The target is a TriTu family immunity protein from an unclassified Luteolibacter, or possibly one domain of it: MPFHESFPDLISGRGFDSYQSGLVARFKAHRIDYSVTYGAPSPKSAMWLDFETDDAIGRVTLWESGECDMEVLDATTGGDLLREHYEFKTTEEFFATYPKVPLLLRKMRGDILPLKE

The starting design is an 83-residue minibinder: MSEEEREEEREKYKEIFREFYREMRRRYPPETPEDNPEELQRVVEEVAEYLIEKYGDKDIVEDIAEKYFRRRIEWLLARRRRR

The two are predicted to dock like this:
């Protein structure tokens, strides 16, 4: 189904709250600590999705403009494992793209390639 | 240094790193559209002081804090250049 929400509606109207109920269960099933934070009201508000495992921290920052920063940090070194900037035109593009962050966290734990399968 | 000692140091680094990140999230929640460098620096220093007191590992805490501050400033500057 197409996404109809604008970035301002997603962030300032807290439209992401209606989306996230299934996300909490999904991330918990993969042992990823997950949270969403909405920034203080401003002419250009942002929201953050935070992901954490024992080995890494992931953060997705999305602004009302469609600008988005994605990062994954190695908890052992503090170094960047992922550092990307996007300027999305639609919320559909954002929803299609941001999962690369928790996916990288799953890959770091070896969830993608079990030896006995 | 033994492999066990190296692994213990890596685990300690990871623990302090995660605690630093959590404290920063709590004390310096995301601001829009840009970080305030002076406020960011003040909070980073407060969190570093707290973690040094808690863990005693000044070198580890300062390394984490310096990298955190540098990364946030780099994001800020990159965003300003795109404007």
């Amino acid at each position: 189904m197409p996404f109809h929400e604008s970035f301002p509606d997603l962030i300032s109207g807290r439209g992401f709250d209606s989306y996230q109920s299934g996300l909490v269960a999904r991330f918990k099933a993969h042992r990823i600590d997950y949270s969403v934070t909405y920034g203080a009201p401003s002419p250009k508000s942002a929201m953050w999705l935070d992901f954490e495992t024992d080995d890494a921290i992931g953060r997705v920052t999305l602004w009302e403009s469609g600008e988005c920063d994605m990062e994954v940090l190695d908890a052992t070194t503090g170094g960047d494992l992922l550092r990307e900037h996007y300027e999305f035109k639609t919320t559909e593009e954002f929803f299609a793209t941001y999962p690369k962050v928790p996916l990288l966290l799953r890959k770091m734990r070896g969830d993608i390639l079990p030896l006995k399968e | 240094m033994s492999e066990e000692e190296r692994e213990e140091e890596r685990e300690k680094y990871k623990e302090i790193f995660r605690e630093f990140y959590r404290e920063m999230r709590r004390r310096y929640p995301p601001e829009t559209p840009e970080d305030n460098p002076e406020e960011l620096q003040r909070v980073v220093e407060e969190v570093a002081e707290y973690l040094i007191e808690k863990y005693g590992d000044k070198d580890i805490v300062e390394d984490i804090a310096e990298k955190y501050f540098r990364r946030r400033i780099e994001w800020l500057l990159a965003r300003r250049r795109r404007r």

The site spans the target's strands and adjoining loops. The strands display hydrophobic Trp48, Ile57, Trp63 and Leu73 among acidic residues such as Asp50, Glu52, Asp69 and Glu71, along with the basic Arg59 and Arg83. Beside them runs a loop from Ala75 to Asp80.

All structures and binding changes here are a computational model's predictions rather than observations. Each mutant is made from, and compared with, the best design so far, called the template. Mutations always belong to the binder.

## Mutant 1

Does Lys14Phe/Arg71Asp disrupt the binder's association with the target?

Result: Yes, predicted association is severely disrupted. Position 14 loses its salt bridge to target Asp55. Arg71 had rested against target Leu73, whereas Asp71 puts a negative charge near target Asp80, and the binder shifts. Removing positive charges probably suits this acidic surface poorly.

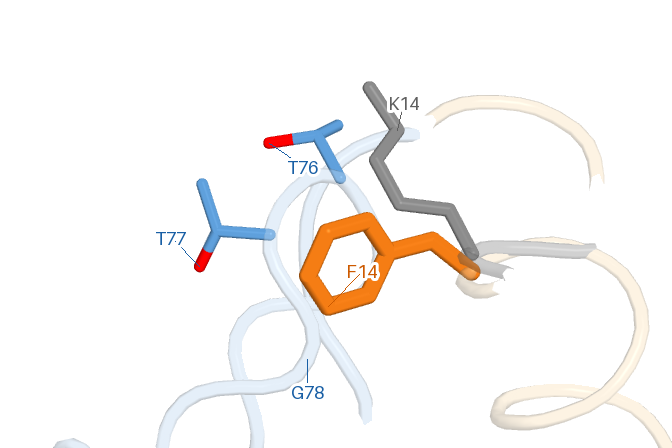
Lys14Phe near target Thr76, Thr77 and Gly78, with the old binder laid onto the new pose (old side chain gray, new orange, target residues blue). Only one of the repeated predictions is pictured each time, with dashes for its possible hydrogen bonds; the text goes by what most predictions agree on, which may be fewer bonds.

## Mutant 2

Would you expect Phe17Ala/Tyr21Met to loosen the binder's hold?

Result: Yes, the modelled hold loosens greatly. Both rings had covered target Ile57 and Leu73. Ala17 only grazes target Ala75, Met21 keeps just Ile57, and the pose moves. Poorer burial of this hydrophobic patch is the likely cost.

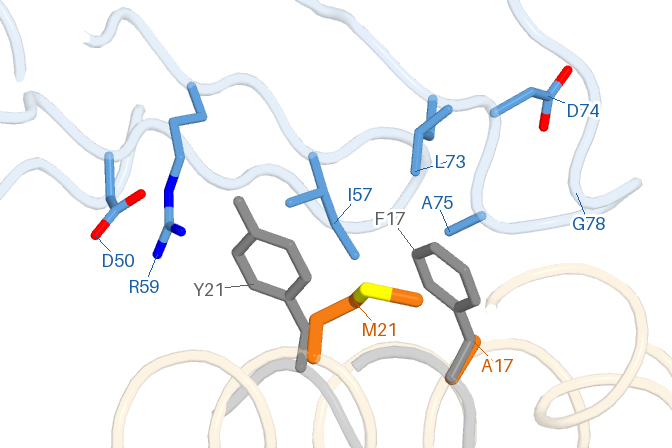
Phe17Ala/Tyr21Met beside target Ile57, Leu73 and Ala75.

## Mutant 3

Is the effect of Glu31Gln/Trp75Gln on affinity enhancing, neutral or detrimental?

Result: Enhancing, by prediction, and this mutant becomes the template. Trp75 had lain against target Asp69 and Arg83; Gln75 instead hydrogen-bonds to target Glu71. A small polar group may suit these charged surroundings better. Position 31 gives up only glancing contacts, but its share cannot be separated.

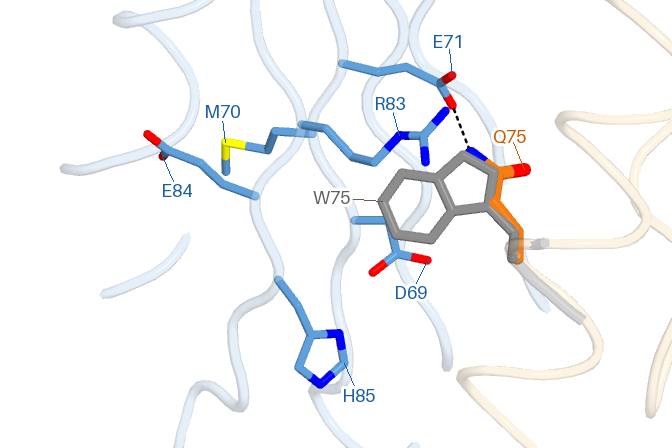
Trp75Gln among target Asp69, Glu71 and Arg83.

## Mutant 4

How does Lys67Asn/Arg72Val fare compared with the template?

Result: It is predicted to fare far worse. Lys67 had bonded to the backbone of target Thr77 and touched Gly78, while neither new residue keeps a stable contact. Removing Arg72 from beside target Arg59 may ease repulsion, but apparently not enough to compensate.

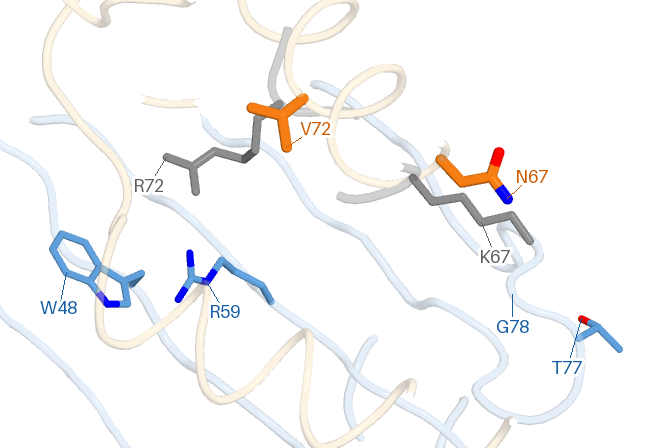
Lys67Asn/Arg72Val with target Arg59, Thr77 and Gly78.

## Mutant 5

Is binding diminished in the Arg25Gly/Pro30Gln mutant?

Result: Yes, computed binding is sharply diminished. Gly25 loses all of arginine's contacts, including a salt bridge to target Asp50. Pro30 had nestled against target residues 37 to 39 and 46 to 48, of which Gln30 reaches only Trp48. Both mutations may also make the backbone more flexible.

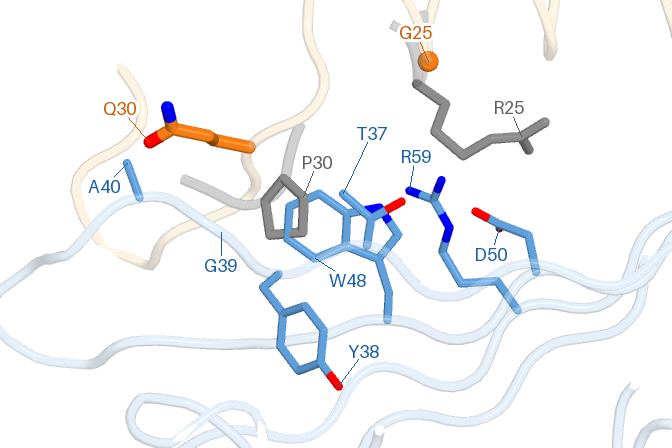
Arg25Gly/Pro30Gln by target Thr37, Trp48 and Asp50.

## Mutant 6

Does Arg18Val/Arg71Asn disrupt association?

Result: Yes, predicted association is badly disrupted. Valine cannot replace Arg18's salt bridges to target Asp33, Glu52 and Asp54. Asn71 hydrogen-bonds to target Asp80 and Arg83, but gives up the Asp80 salt bridge and contacts with Leu73 and Gly78. Lost charge pairing is a plausible cause.

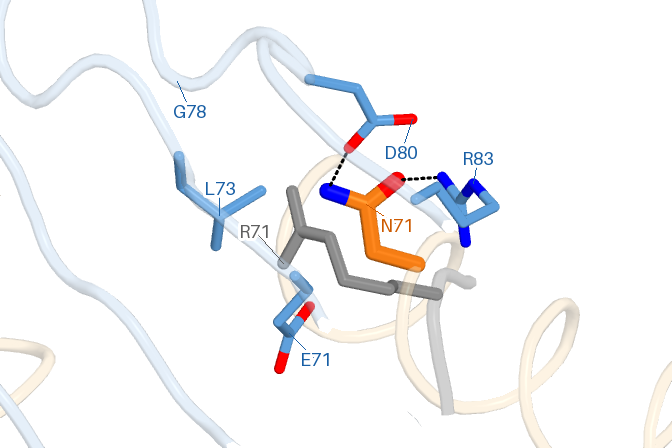
Arg71Asn near target Leu73, Asp80 and Arg83.

## Mutant 7

Would you expect Arg22Val/Arg82Lys to loosen the hold?

Result: Yes, the modelled hold loosens. Val22 drops salt bridges to target Asp33 and Glu52. Lys82, though still positive, loses arginine's links to target Asp69 and His85, suggesting that reach and shape matter alongside charge.

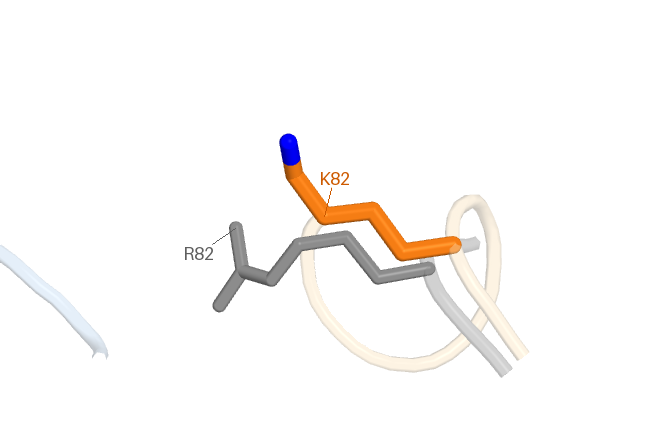
Arg82Lys, with the old binder laid onto the new pose and no target residue near enough to draw.

## Mutant 8

How would you classify Phe17Glu/Arg72Met: enhancing, neutral or detrimental?

Result: Strongly detrimental to predicted affinity. No reliable bound arrangement emerges, so the new contacts are unknown. A charge placed where Phe17 had covered target Ile57 and Leu73 is probably costly, although Met72 may contribute.

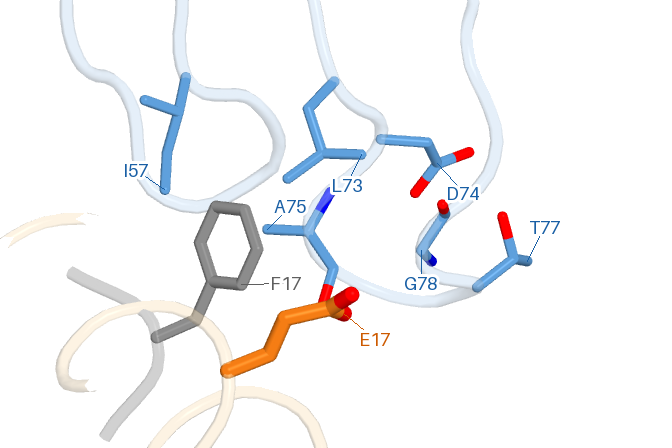
Phe17Glu with target Ile57, Leu73 and Ala75.

## Mutant 9

How does Phe17Met/Glu74Arg fare against the target, relative to the template?

Result: It is predicted to fare better, and both mutations are carried forward. Met17 keeps the packing against target Ile57 and Leu73, though not Ala75 and Gly78. Position 74 trades a salt bridge with target Arg83 for one with Asp80, while lying against the like-charged Arg83. Binder Tyr68 also gains a hydrogen bond to target Arg59. Neither mutation can be credited alone.

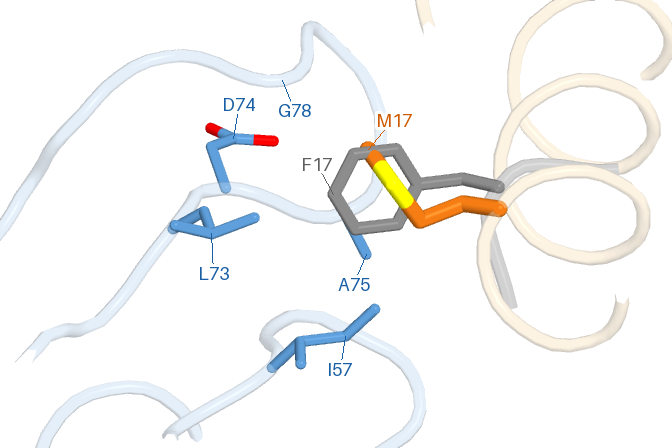
Phe17Met beside target Ile57 and Leu73.

## Mutant 10

Is binding diminished with Arg18Lys/Lys67Phe?

Result: Yes, computed binding falls steeply. Lys18 keeps the salt bridge to target Glu52 but not Asp54. Phe67 adds packing against target Leu73, yet both it and binder Tyr13 lose their bonds to the backbone of target Thr77. The added packing seems a poor substitute.

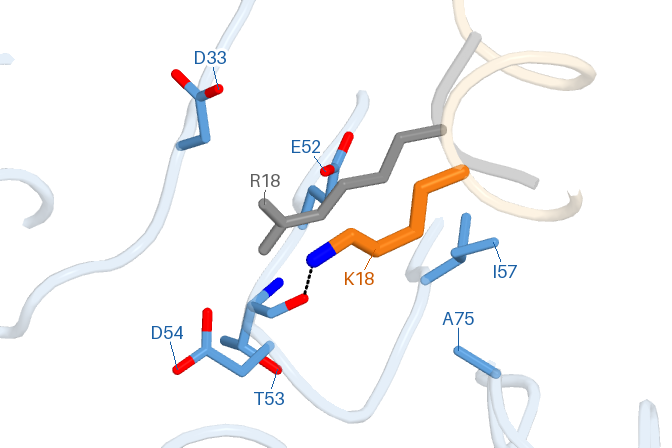
Arg18Lys near target Glu52, Thr53 and Asp54.

## Mutant 11

Does Met17Phe/Arg71Ser disrupt association?

Result: No, predicted association is essentially unaffected, and the template stays. In a shifted pose, Phe17 regains target Ala75 and Gly78. Ser71 exchanges arginine's contacts for hydrogen bonds to target Asp80 and Arg83. The mutations may offset each other, or each may matter little here.

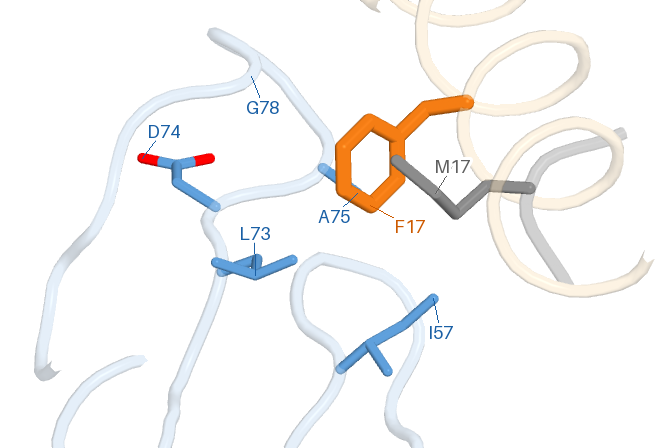
Met17Phe with target Ile57, Leu73, Ala75 and Gly78.

## Mutant 12

Would you expect Arg18Lys/Tyr21Lys to loosen the hold?

Result: Yes, the modelled hold loosens drastically, leaving no trustworthy pose. Arg18 had paired with target Glu52 and Asp54, and Tyr21 had leaned on target Ile57 and Arg59. Lys21 would bring a charge to a hydrophobic residue and a positive one, plausibly suiting neither.

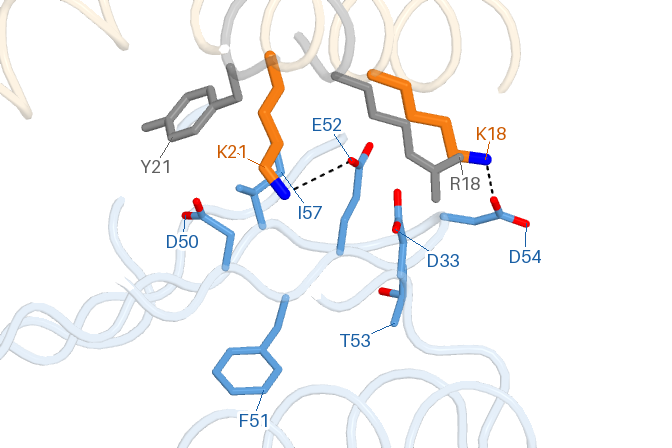
Arg18Lys/Tyr21Lys with target Glu52, Asp54 and Ile57.

## Mutant 13

Is Tyr68Phe/Arg71Gln enhancing, neutral or detrimental?

Result: Highly detrimental to computed affinity. Without a hydroxyl, Phe68 cannot hydrogen-bond to target Arg59. Gln71 touches target Arg83 but lets go of Leu73, Gly78 and Asp80. Both losses may count.

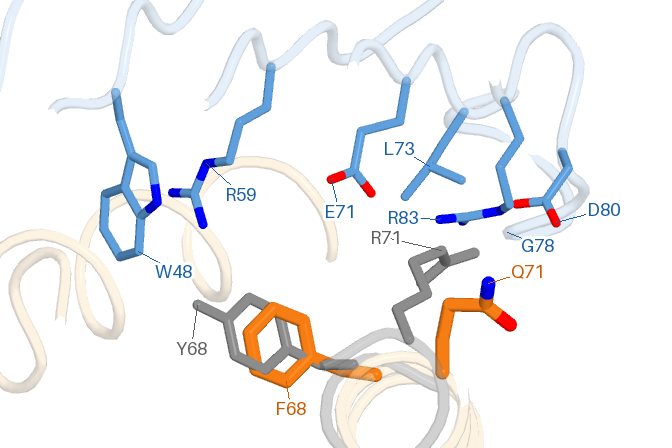
Tyr68Phe/Arg71Gln near target Arg59, Leu73, Asp80 and Arg83.

## Mutant 14

Briefly, how does Tyr13Trp/Asp63Val compare with the template?

Result: It is predicted to fare worse. Tyr13 had lain along target Ala75 to Thr77 and bonded to the Thr77 backbone; the bulkier Trp13 merely brushes that loop. Position 63 loses a faint contact, and binder Lys67 loses its own bond to target Thr77, so the loop appears less well held.

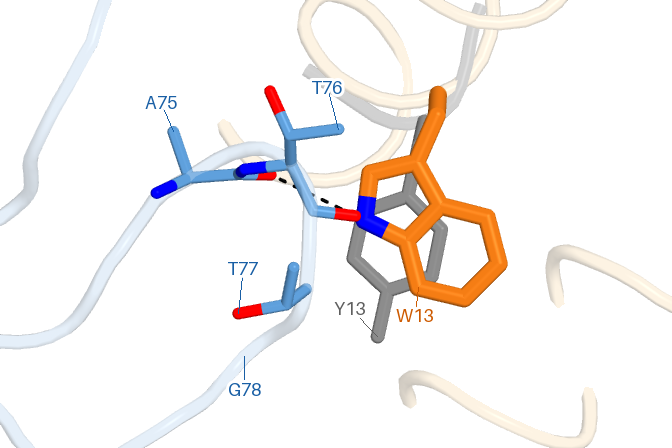
Tyr13Trp beside target Ala75, Thr76 and Thr77.

## Mutant 15

Is binding diminished in the Thr32Pro/Tyr68Phe mutant?

Result: Yes, predicted binding is diminished. Pro32 lacks threonine's hydrogen bond to the backbone of target Lys44, and Phe68 again loses target Arg59. New contacts from binder Gln31 and Pro33 apparently fall short of making up the difference.

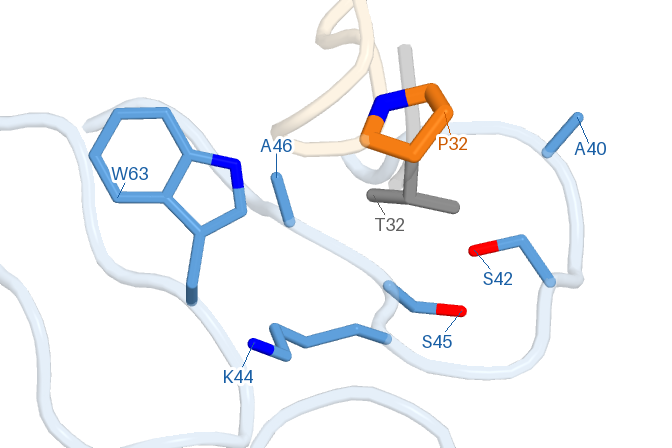
Thr32Pro by target Ser42, Lys44, Ser45 and Trp63.

## Mutant 16

Does Arg71His/Arg82Met disrupt association?

Result: Yes, modelled association is heavily disrupted. His71 still meets target Leu73, and Met82 still meets target His85, but the arginines' hydrogen bonds and their salt bridges to target Asp80 and Glu87 vanish. Packing alone seems insufficient.

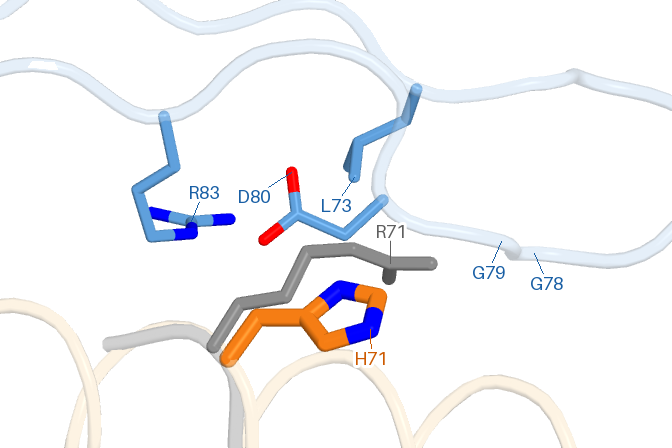
Arg71His near target Leu73, Asp80 and Arg83, with the old binder laid onto the new pose.

## Mutant 17

Would you expect Tyr13Leu/Arg25Gln to loosen the hold?

Result: Yes, the predicted hold is far looser. Leu13 touches only target Thr76, with no bond to Thr77. Gln25 stays against target Trp48, but a hydrogen bond to Asp50 replaces the salt bridges to Asp50 and Glu52, probably a weaker arrangement.

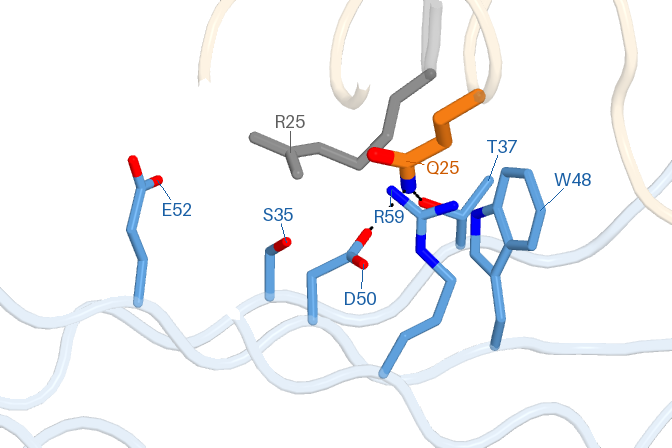
Arg25Gln among target Trp48, Asp50 and Glu52.

## Mutant 18

Would you call Tyr13Leu/Met17Tyr enhancing, neutral or detrimental?

Result: Very detrimental to expected affinity. Leu13 again keeps only target Thr76. Tyr17 bonds to the backbone of target Thr77 and Gly78 but leaves Ile57 and Leu73. Its new loop contacts seemingly cannot repay the losses at both positions.

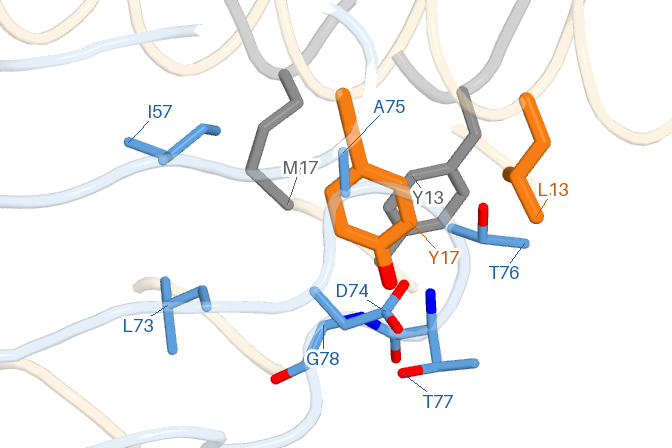
Tyr13Leu/Met17Tyr with target Ile57, Leu73 and Ala75 to Gly78.

## Mutant 19

How does Lys67Leu/Arg71Ala fare next to the template?

Result: It is predicted to fare far worse. Leu67 stays against target Gly78 but cannot bond to the Thr77 backbone. Ala71 only skims target Arg83, losing Leu73, Gly78 and Asp80. This loop probably needs polar partners.

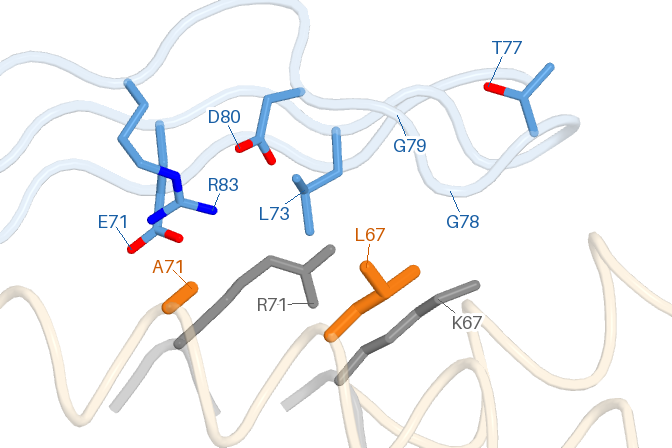
Lys67Leu/Arg71Ala near target Thr77, Gly78, Asp80 and Arg83.

## What the target wants

The best design overall is mutant 9, which carries Phe17Met/Glu31Gln/Glu74Arg/Trp75Gln and is predicted to be far better than the start: MSEEEREEEREKYKEIMREFYREMRRRYPPQTPEDNPEELQRVVEEVAEYLIEKYGDKDIVEDIAEKYFRRRIRQLLARRRRR

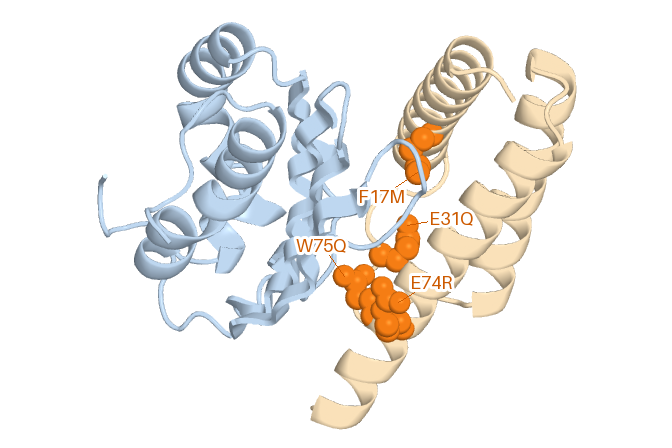
The final complex, with the target pale blue, the binder pale orange and side chains that differ from the start as orange spheres.

Because mutations come in pairs, preferences at single positions are inferences. On the binder's first helix, the predictions favor methionine or phenylalanine at 17 over target Ile57 and Leu73, with Tyr21 alongside and Tyr13 bonding to the target's Thr77 backbone. Positive side chains at 14, 18, 22 and 25 suit the target's acidic stretch from Asp50 to Asp55. In the binder's loop, Pro30 fits against target Trp48, and Thr32 bonds to the backbone of target Lys44.

On the third helix, the predictions favor hydrogen-bond donors: binder Lys67 for target Thr77, Tyr68 for target Arg59, Arg71 and Arg74 for target Asp80, Gln75 for target Asp69, and Arg82 for target His85 and Glu87. Serine at 71, paired with Phe17, is the only replacement tried there that breaks even.

They disfavor tiny or charged residues over the hydrophobic patch, an acid at 71, and nonpolar replacements for side chains that bond to the target's loops. Even conservative exchanges, such as lysine for arginine or phenylalanine for tyrosine, can forfeit a specific bond.